# Designing a minibinder against an NAD-binding protein

The target is an NAD-binding protein from Alphaproteobacteria, possibly just one domain of it.

Target sequence: MVGERPPAANLLKLCGNFMVASAIEALGEAMTLAQKGGLAPETLVDLLTEVLPHPVYETYGRLMQTRRFSPPGFAAPLGLKDVDLIAAAAASLQTPMPLLGVVQGHLLSLLAQEGHDIDWSAILLPIERAAAVGPPAAHI

Starting binder, 74 residues: MTIAEIYAKLALAIIKYSREGATSESAKEFAKTLKELRKEVEEILEKGIEDERGDAYLLFIEINYYLEKLAKAQ

Predicted starting complex, target first:
């Protein structure tokens, strides 16, 4: 079943979910940069809701800003499964997706460090750790 | 309905509303479609398999975003 051509509706959904996952990654990186520069993440989210009014930026921007990752809306293990489905579609259609690999790496780090009962937008946490934002991760 | 069928119908409804332009009639039709799709998504969130919950959540937040936008525009 892996490797069979997905129906058009399912492929559209996979592309859409890739866009959502990519937006979450970009939000995490932008918030981390803003915080390192002394800008409150809330200021960034307020701007984005005005200049890029879309539910991805508004909903996930607020979830990530307030760190309300539990209970998950979209659980991180399901996010990783979705990344695997997108990767399988990409392989079957010989379509390179390097940003997908970045998202996968952050999801794996999140699952290893924070457990499974957490929203996939919590990839903010491994992004922050890579930039030395917040307390050191001493519990590994 | 399957997640993929709901996704496709939502995408088509958004495109149709965008192309028709915002009128009282087009907003009412869009809202009706959104509410029908929300009902399908809510059923999946309540009674569906675990593997579908993430996709259902994404559809739910997008549908509610548009319904809220339509309500503000009155």
């Amino acid at each position: 079943m892996v490797g069979e051509r997905p129906p058009a509706a399912n492929l559209l959904k996979l592309c859409g979910n890739f866009m959502v996952a990519s937006a979450i990654e970009a939000l995490g990186e932008a918030m981390t940069l803003a915080q390192k520069g002394g800008l409150a993440p809330e200021t960034l989210v307020d701007l984005l809701t005005e200049v890029l009014p879309h539910p991805v930026y508004e909903t996930y921007g607020r979830l990530m800003q307030t760190r309300r990752f539990s209970p998950p809306g979209f659980a991180a293990p399901l996010g990783l499964k979705d990344v695997d489905l997108i990767a399988a579609a990409a392989a079957s259609l010989q379509t390179p997706m390097p940003l997908l690999g970045v998202v996968q790496g952050h999801l794996l780090s999140l699952l290893a460090q924070e457990g499974h009962d957490i929203d996939w937008s919590a990839i903010l946490l491994p992004i922050e750790r890579a930039a030395a934002v917040g307390p050191p991760a001493a519990h590994i | 309905m399957t997640i993929a069928e709901i996704y496709a119908k939502l995408a088509l409804a958004i495109i149709k509303y965008s192309r028709e332009g915002a009128t009282s009639e087009s907003a009412k039709e869009f809202a009706k479609t959104l509410k029908e799709l929300r009902k399908e998504v809510e059923e999946i969130l309540e009674k569906g398999i675990e593997d579908e919950r993430g996709d259902a959540y994404l559809l739910f937040i997008e549908i509610n975003y548009y319904l809220e936008k339509l309500a503000k525009a009155q």

The site is mostly helical, spanning target residues A9 to V20, P55 to Y60, L78 to D82 and W120, with loops supplying P53, H54, G73 and F74. The binder meets it with helices 1 and 3.

All structures and changes in binding here come from computation, not measurement. Each design makes substitutions in the incumbent, the best binder so far, and is compared with it.

## Design 1

What do D51P, G54L, D55A and L58K do to the starting binder?

Result: The modelled interface deteriorates sharply, and no reliable pose emerges. In the incumbent, D51 and D55 form salt bridges with target K81 and K13, while L58 lies against target V20, Y60, F74 and W120. Removing both acids and putting a charge into that hydrophobic patch could each be costly.

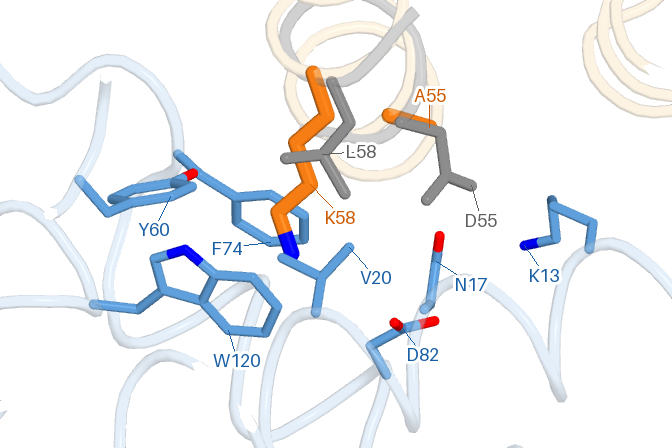
L58K and D55A laid onto the earlier pose near target K13, V20 and F74, with old side chains gray, new ones orange and target residues blue. Dashes in these pictures mark polar contacts in a single prediction; only those that persist from model to model count as bonds in the text.

## Design 2

How does the binder fare with A4H, D55Q, E62D and Y65F?

Result: It is far less likely to bind, by the model. Q55 hydrogen-bonds to target K13, N17 and D82 but cannot form the salt bridge. F65 gives up a hydrogen bond to the target P53 backbone, D62 only grazes target P55, and binder L58 leaves target V20 and Y60. New hydrogen bonds, including one from H4 to target N10, apparently do not compensate.

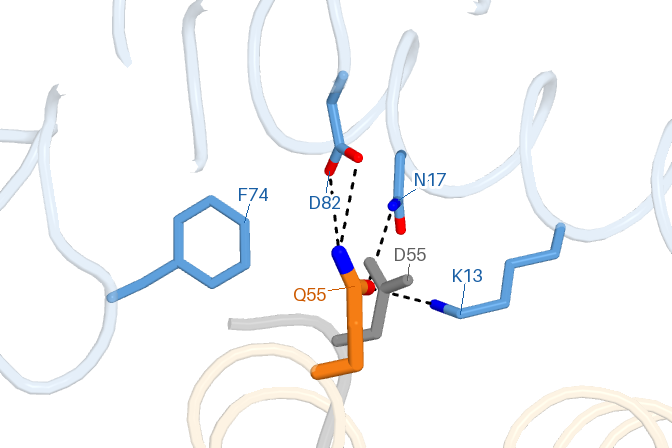
D55Q with target K13, N17, F74 and D82.

## Design 3

What follows from A4L, A8E, A11N and E50M?

Result: Predicted binding is about unchanged, and the incumbent stays. L4 keeps target A9 and trades N10 for K13. Binder positions 8, 11 and 50 hardly reach the target before or after, which may explain the tolerance.

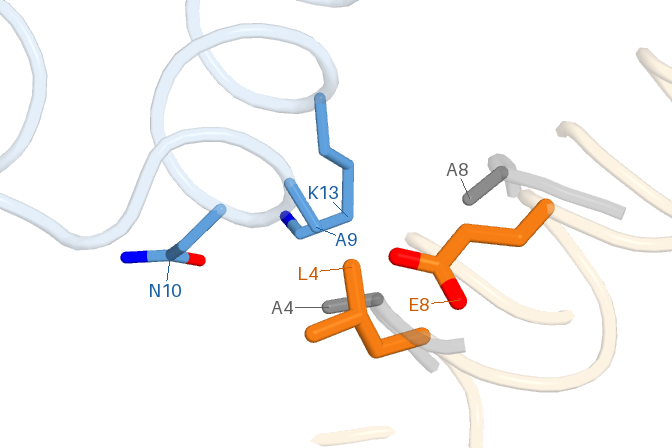
A4L and A8E with target A9, N10 and K13.

## Design 4

What is the effect of I3V, I61M, E62Y and Y65W?

Result: The modelled interface improves, and this design becomes the incumbent. M61 extends from target T59 to P55 and V56, and Y62 adds V56 to its contact with P55. W65 still covers target H54 and P55, now hydrogen-bonding to E58 instead of the P53 backbone. Broader nonpolar coverage plausibly outweighs looser contact from V3 to target K13 and from binder L58 to target W120, though no substitution can be credited alone.

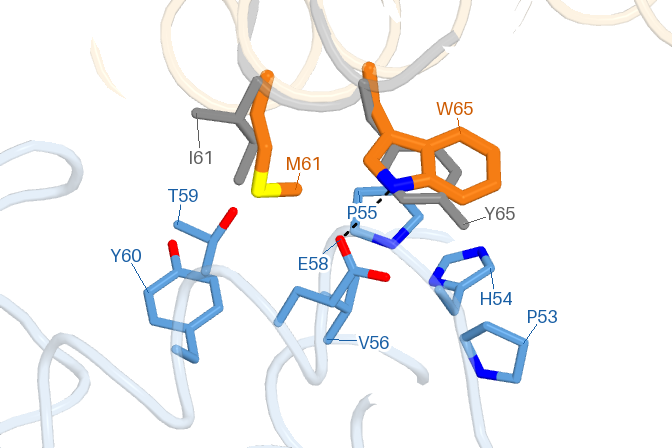
Y65W and I61M with target H54, P55, V56, E58 and T59.

## Design 5

Where do Y7A, Y57M, L58M and W65F lead?

Result: They are predicted to destabilize the complex severely, leaving no dependable pose. Alanine lacks the ring that Y7 lays on target L12 and K13, and phenylalanine cannot donate W65's hydrogen bond to target E58. Binder residues facing target G73 and F74 change too, so the cause is unresolved.

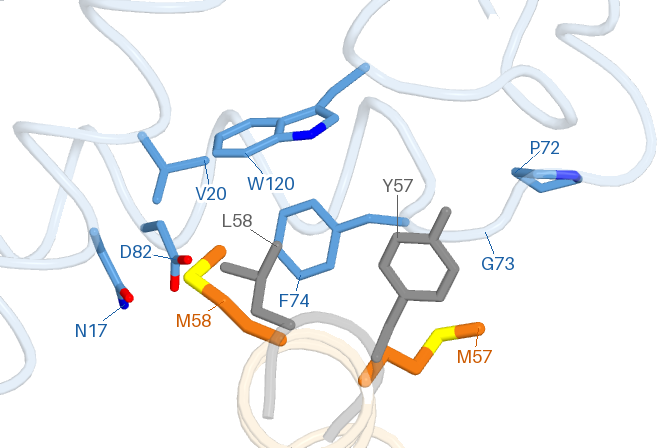
L58M and Y57M with target V20, G73 and F74.

## Design 6

What happens with Y7K, E50M, D51E and R53I?

Result: Binding becomes much less likely, by the model, which finds no convincing placement. K7 would bring a positive charge near target K13, and the longer E51 may alter the salt bridge to target K81. Binder positions 50 and 53 have little contact to lose.

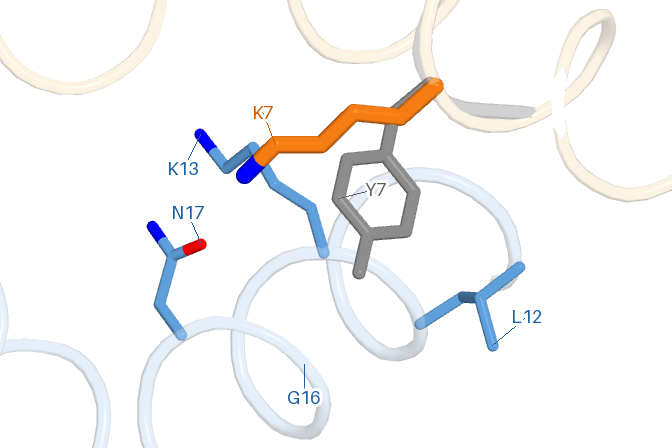
Y7K laid onto the earlier pose, with target L12 and K13.

## Design 7

How do Y7F, D51Y and M61L compare with the incumbent?

Result: The modelled interface deteriorates greatly. F7 preserves contact with target L12 and K13. Y51, however, replaces the salt bridge to target K81 with packing and a backbone hydrogen bond, and L61 keeps target T59 but loses P55 and V56. Those losses are the more visible suspects.

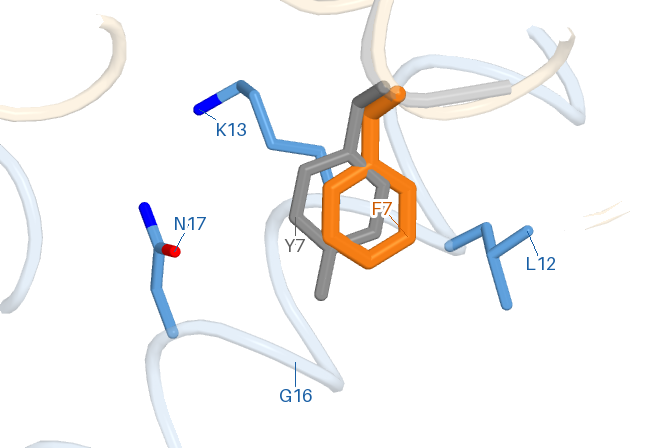
Y7F with target L12, K13, G16 and N17.

## Design 8

What comes of Y7N, A8Q, E50M and W65F?

Result: A large destabilization of the complex is predicted. N7 loses target L12, and F65 loses the hydrogen bond to target E58. Binder D55 and L58 also let go of target N17 and V20, respectively. New contacts from Q8 to target A9 and M50 to target A75 seem a poor exchange.

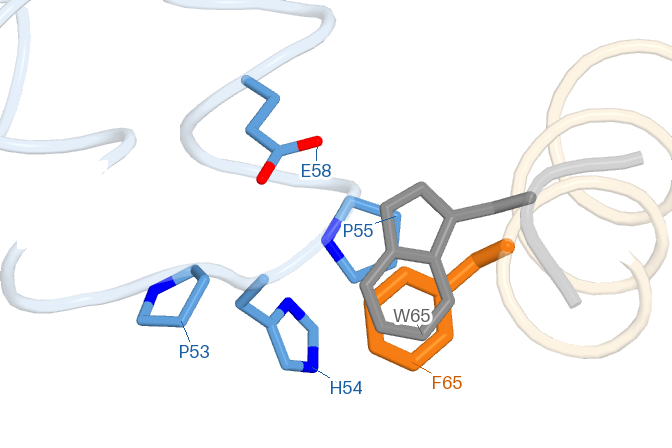
W65F with target H54, P55 and E58.

## Design 9

How does the complex respond to A4T, Y7T and L58Y?

Result: Its modelled interface deteriorates drastically, with no trustworthy pose. Threonine has a low helix propensity and less reach than Y7 toward target L12 and K13. Tyrosine may also be too bulky where L58 fits against target V20, Y60 and F74.

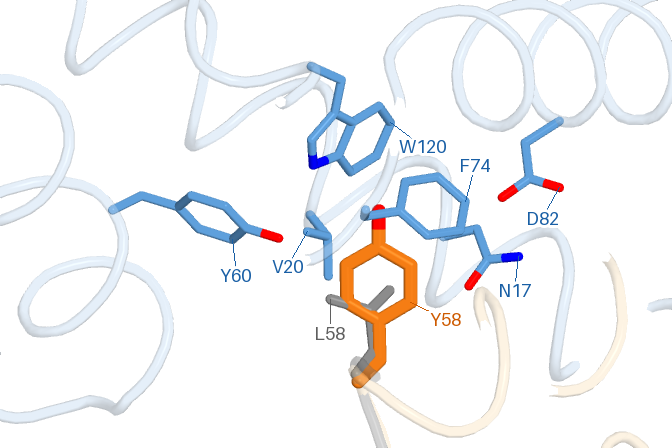
L58Y with target V20, Y60 and F74.

## Design 10

What do E50R, G54K, D55S and Y57F bring?

Result: By the model, this binder is far less likely to bind, and its position is uncertain. S55 removes the charge paired with target K13. R50 and K54 add positive charge near target L78, on the helix bearing K81, so unfavorable electrostatics may contribute. The role of F57 cannot be separated.

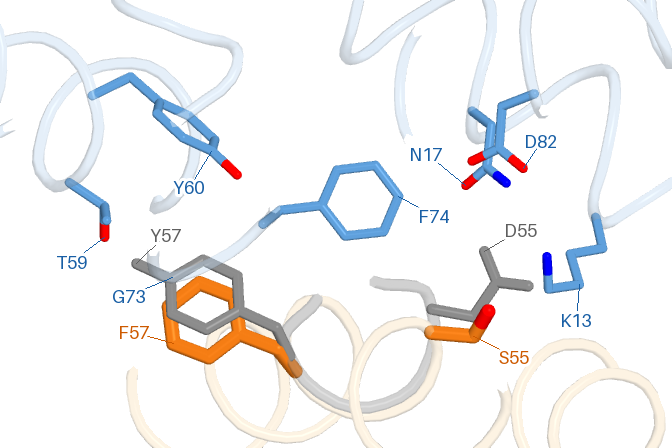
D55S and Y57F with target K13, N17, G73 and F74.

## Design 11

What changes with D55E, L58H and Y62V?

Result: The complex is predicted to be strongly destabilized, without a settled pose. E55 keeps its charge but may be too long to engage target K13 and N17 as aspartate does. H58 brings polarity to the patch around target V20, and V62 offers target P55 and V56 less surface.

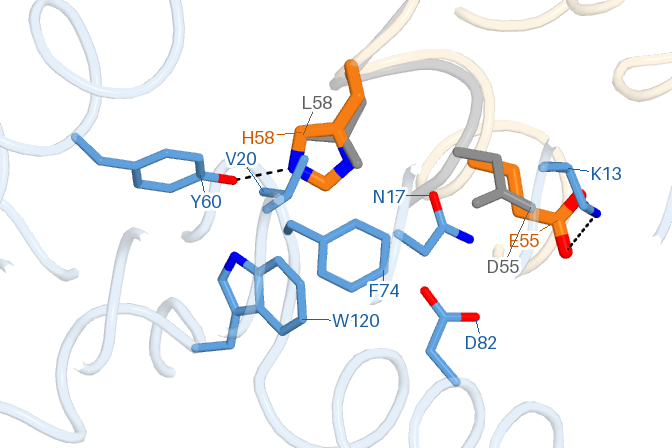
L58H and D55E with target K13, N17, V20 and F74.

## Design 12

What is the outcome of T2D, K47Q, Y57W and F60Y?

Result: The modelled interface holds roughly level, so the incumbent remains. W57 spreads from target G73 to T59, Y60 and L63, but binder L58 loses target V20, perhaps offsetting the gain. The other substituted positions make no lasting target contact.

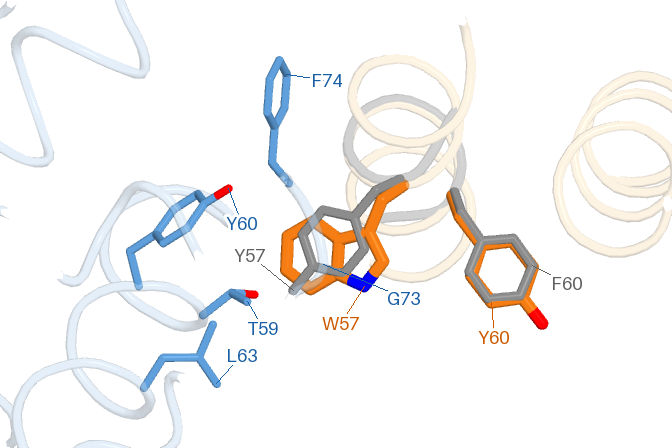
Y57W and F60Y with target T59, Y60, L63 and G73.

## Design 13

How do A11V, R53K and Y62R affect the binder?

Result: They leave it much less likely to bind, by the model. Y62 rests on target P55 and V56, whereas R62 only brushes target G16, V20 and P55. With binder positions 11 and 53 peripheral, exchanging that ring for a flexible, charged chain is the likeliest cause.

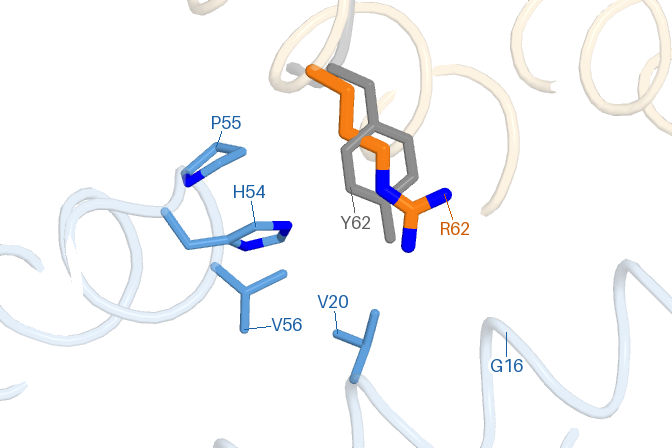
Y62R with target G16, V20, P55 and V56.

## Design 14

What results from A4M, A8W and Y62W?

Result: The modelled interface deteriorates. M4 adds target K13, and W8 lies against target A8, A9 and L12. But W62 leaves target P55 and V56 for V20, suggesting that where this ring sits matters more than its size.

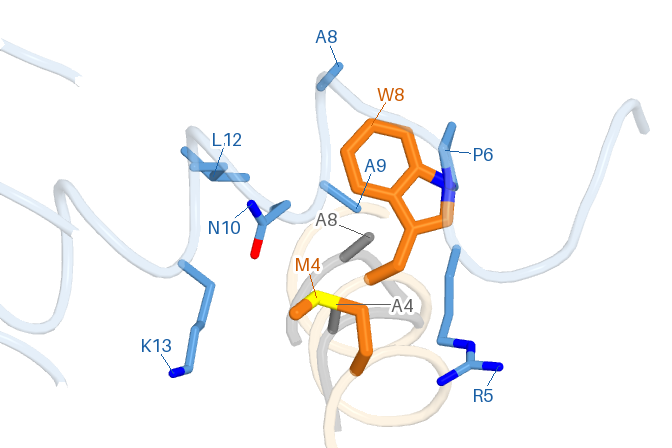
A4M and A8W with target A8, A9, N10, L12 and K13.

## Design 15

What happens with I44V, E52D and Y57F?

Result: These substitutions are predicted to stabilize the complex, and the design becomes the incumbent. F57 keeps target G73 and adds T59, while binder D51 now packs against its salt-bridge partner, target K81. V44 and D52 make no steady target contact but could act indirectly. Since Y57F also occurs in design 10, the accompanying substitutions evidently matter.

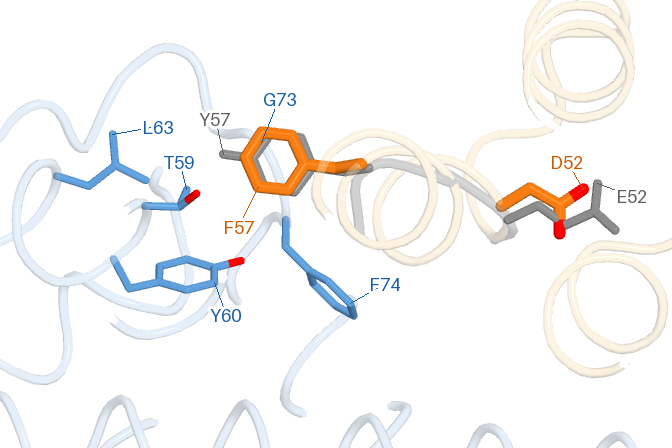
Y57F and E52D with target T59, Y60, G73 and F74.

## Design 16

Where do Y7V, D51T, D55E and F57L take the binder?

Result: Its modelled interface deteriorates heavily, and no credible pose remains. V7 and L57 remove the rings facing target L12 and K13, and T59 and G73, respectively. T51 cannot form a salt bridge with target K81, and E55 lengthens the acid facing target K13. Any of these could contribute.

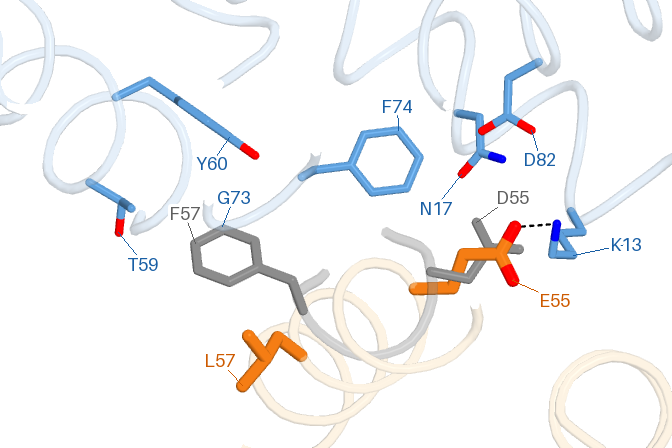
D55E and F57L with target K13, N17, T59 and G73.

## The overall best

Design 15 is the best, carrying I3V, I61M, E62Y and Y65W from design 4 along with I44V, E52D and Y57F. Its interface is confidently predicted, and by the model it is far more likely to bind than the starting binder.

Final sequence: MTVAEIYAKLALAIIKYSREGATSESAKEFAKTLKELRKEVEEVLEKGIEDDRGDAFLLFMYINWYLEKLAKAQ

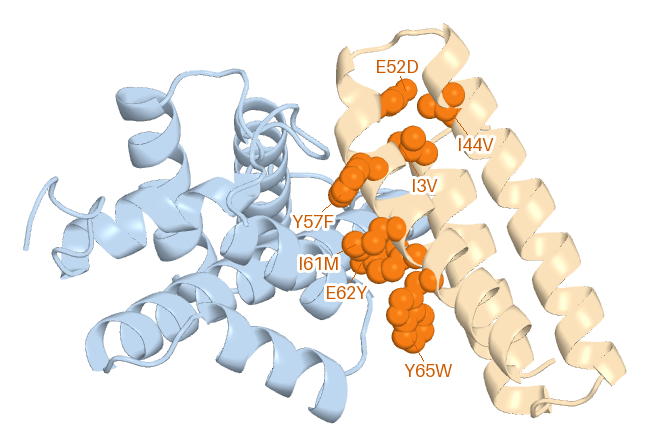
The final complex, with the target pale blue, the binder pale orange and side chains that differ from the start as orange spheres.

## What this target wants

The predictions favor aspartates at binder positions 51 and 55, paired with target K81 and K13, even though D55, which also hydrogen-bonds to target N17, sits near the like charge of target D82. They favor leucine at binder position 58 against target V20, Y60 and F74, and tyrosine at 7 against target L12 and K13. Every design altering one of these positions fares far worse in the model, though always with other substitutions present.

Around target H54 to T59, the predictions favor broad nonpolar coverage: binder M61, Y62 and W65, the last also hydrogen-bonding to target E58. Binder position 57 appears to suit an aromatic ring near target T59 and G73, with phenylalanine in the best design.

The predictions argue against neutralizing or lengthening the aspartates, putting polar or bulkier side chains at binder position 58, and moving the ring at 62 off target P55 and V56. Extra contacts at the edge, from binder positions 4, 8 and 50, bring no predicted gain in these designs.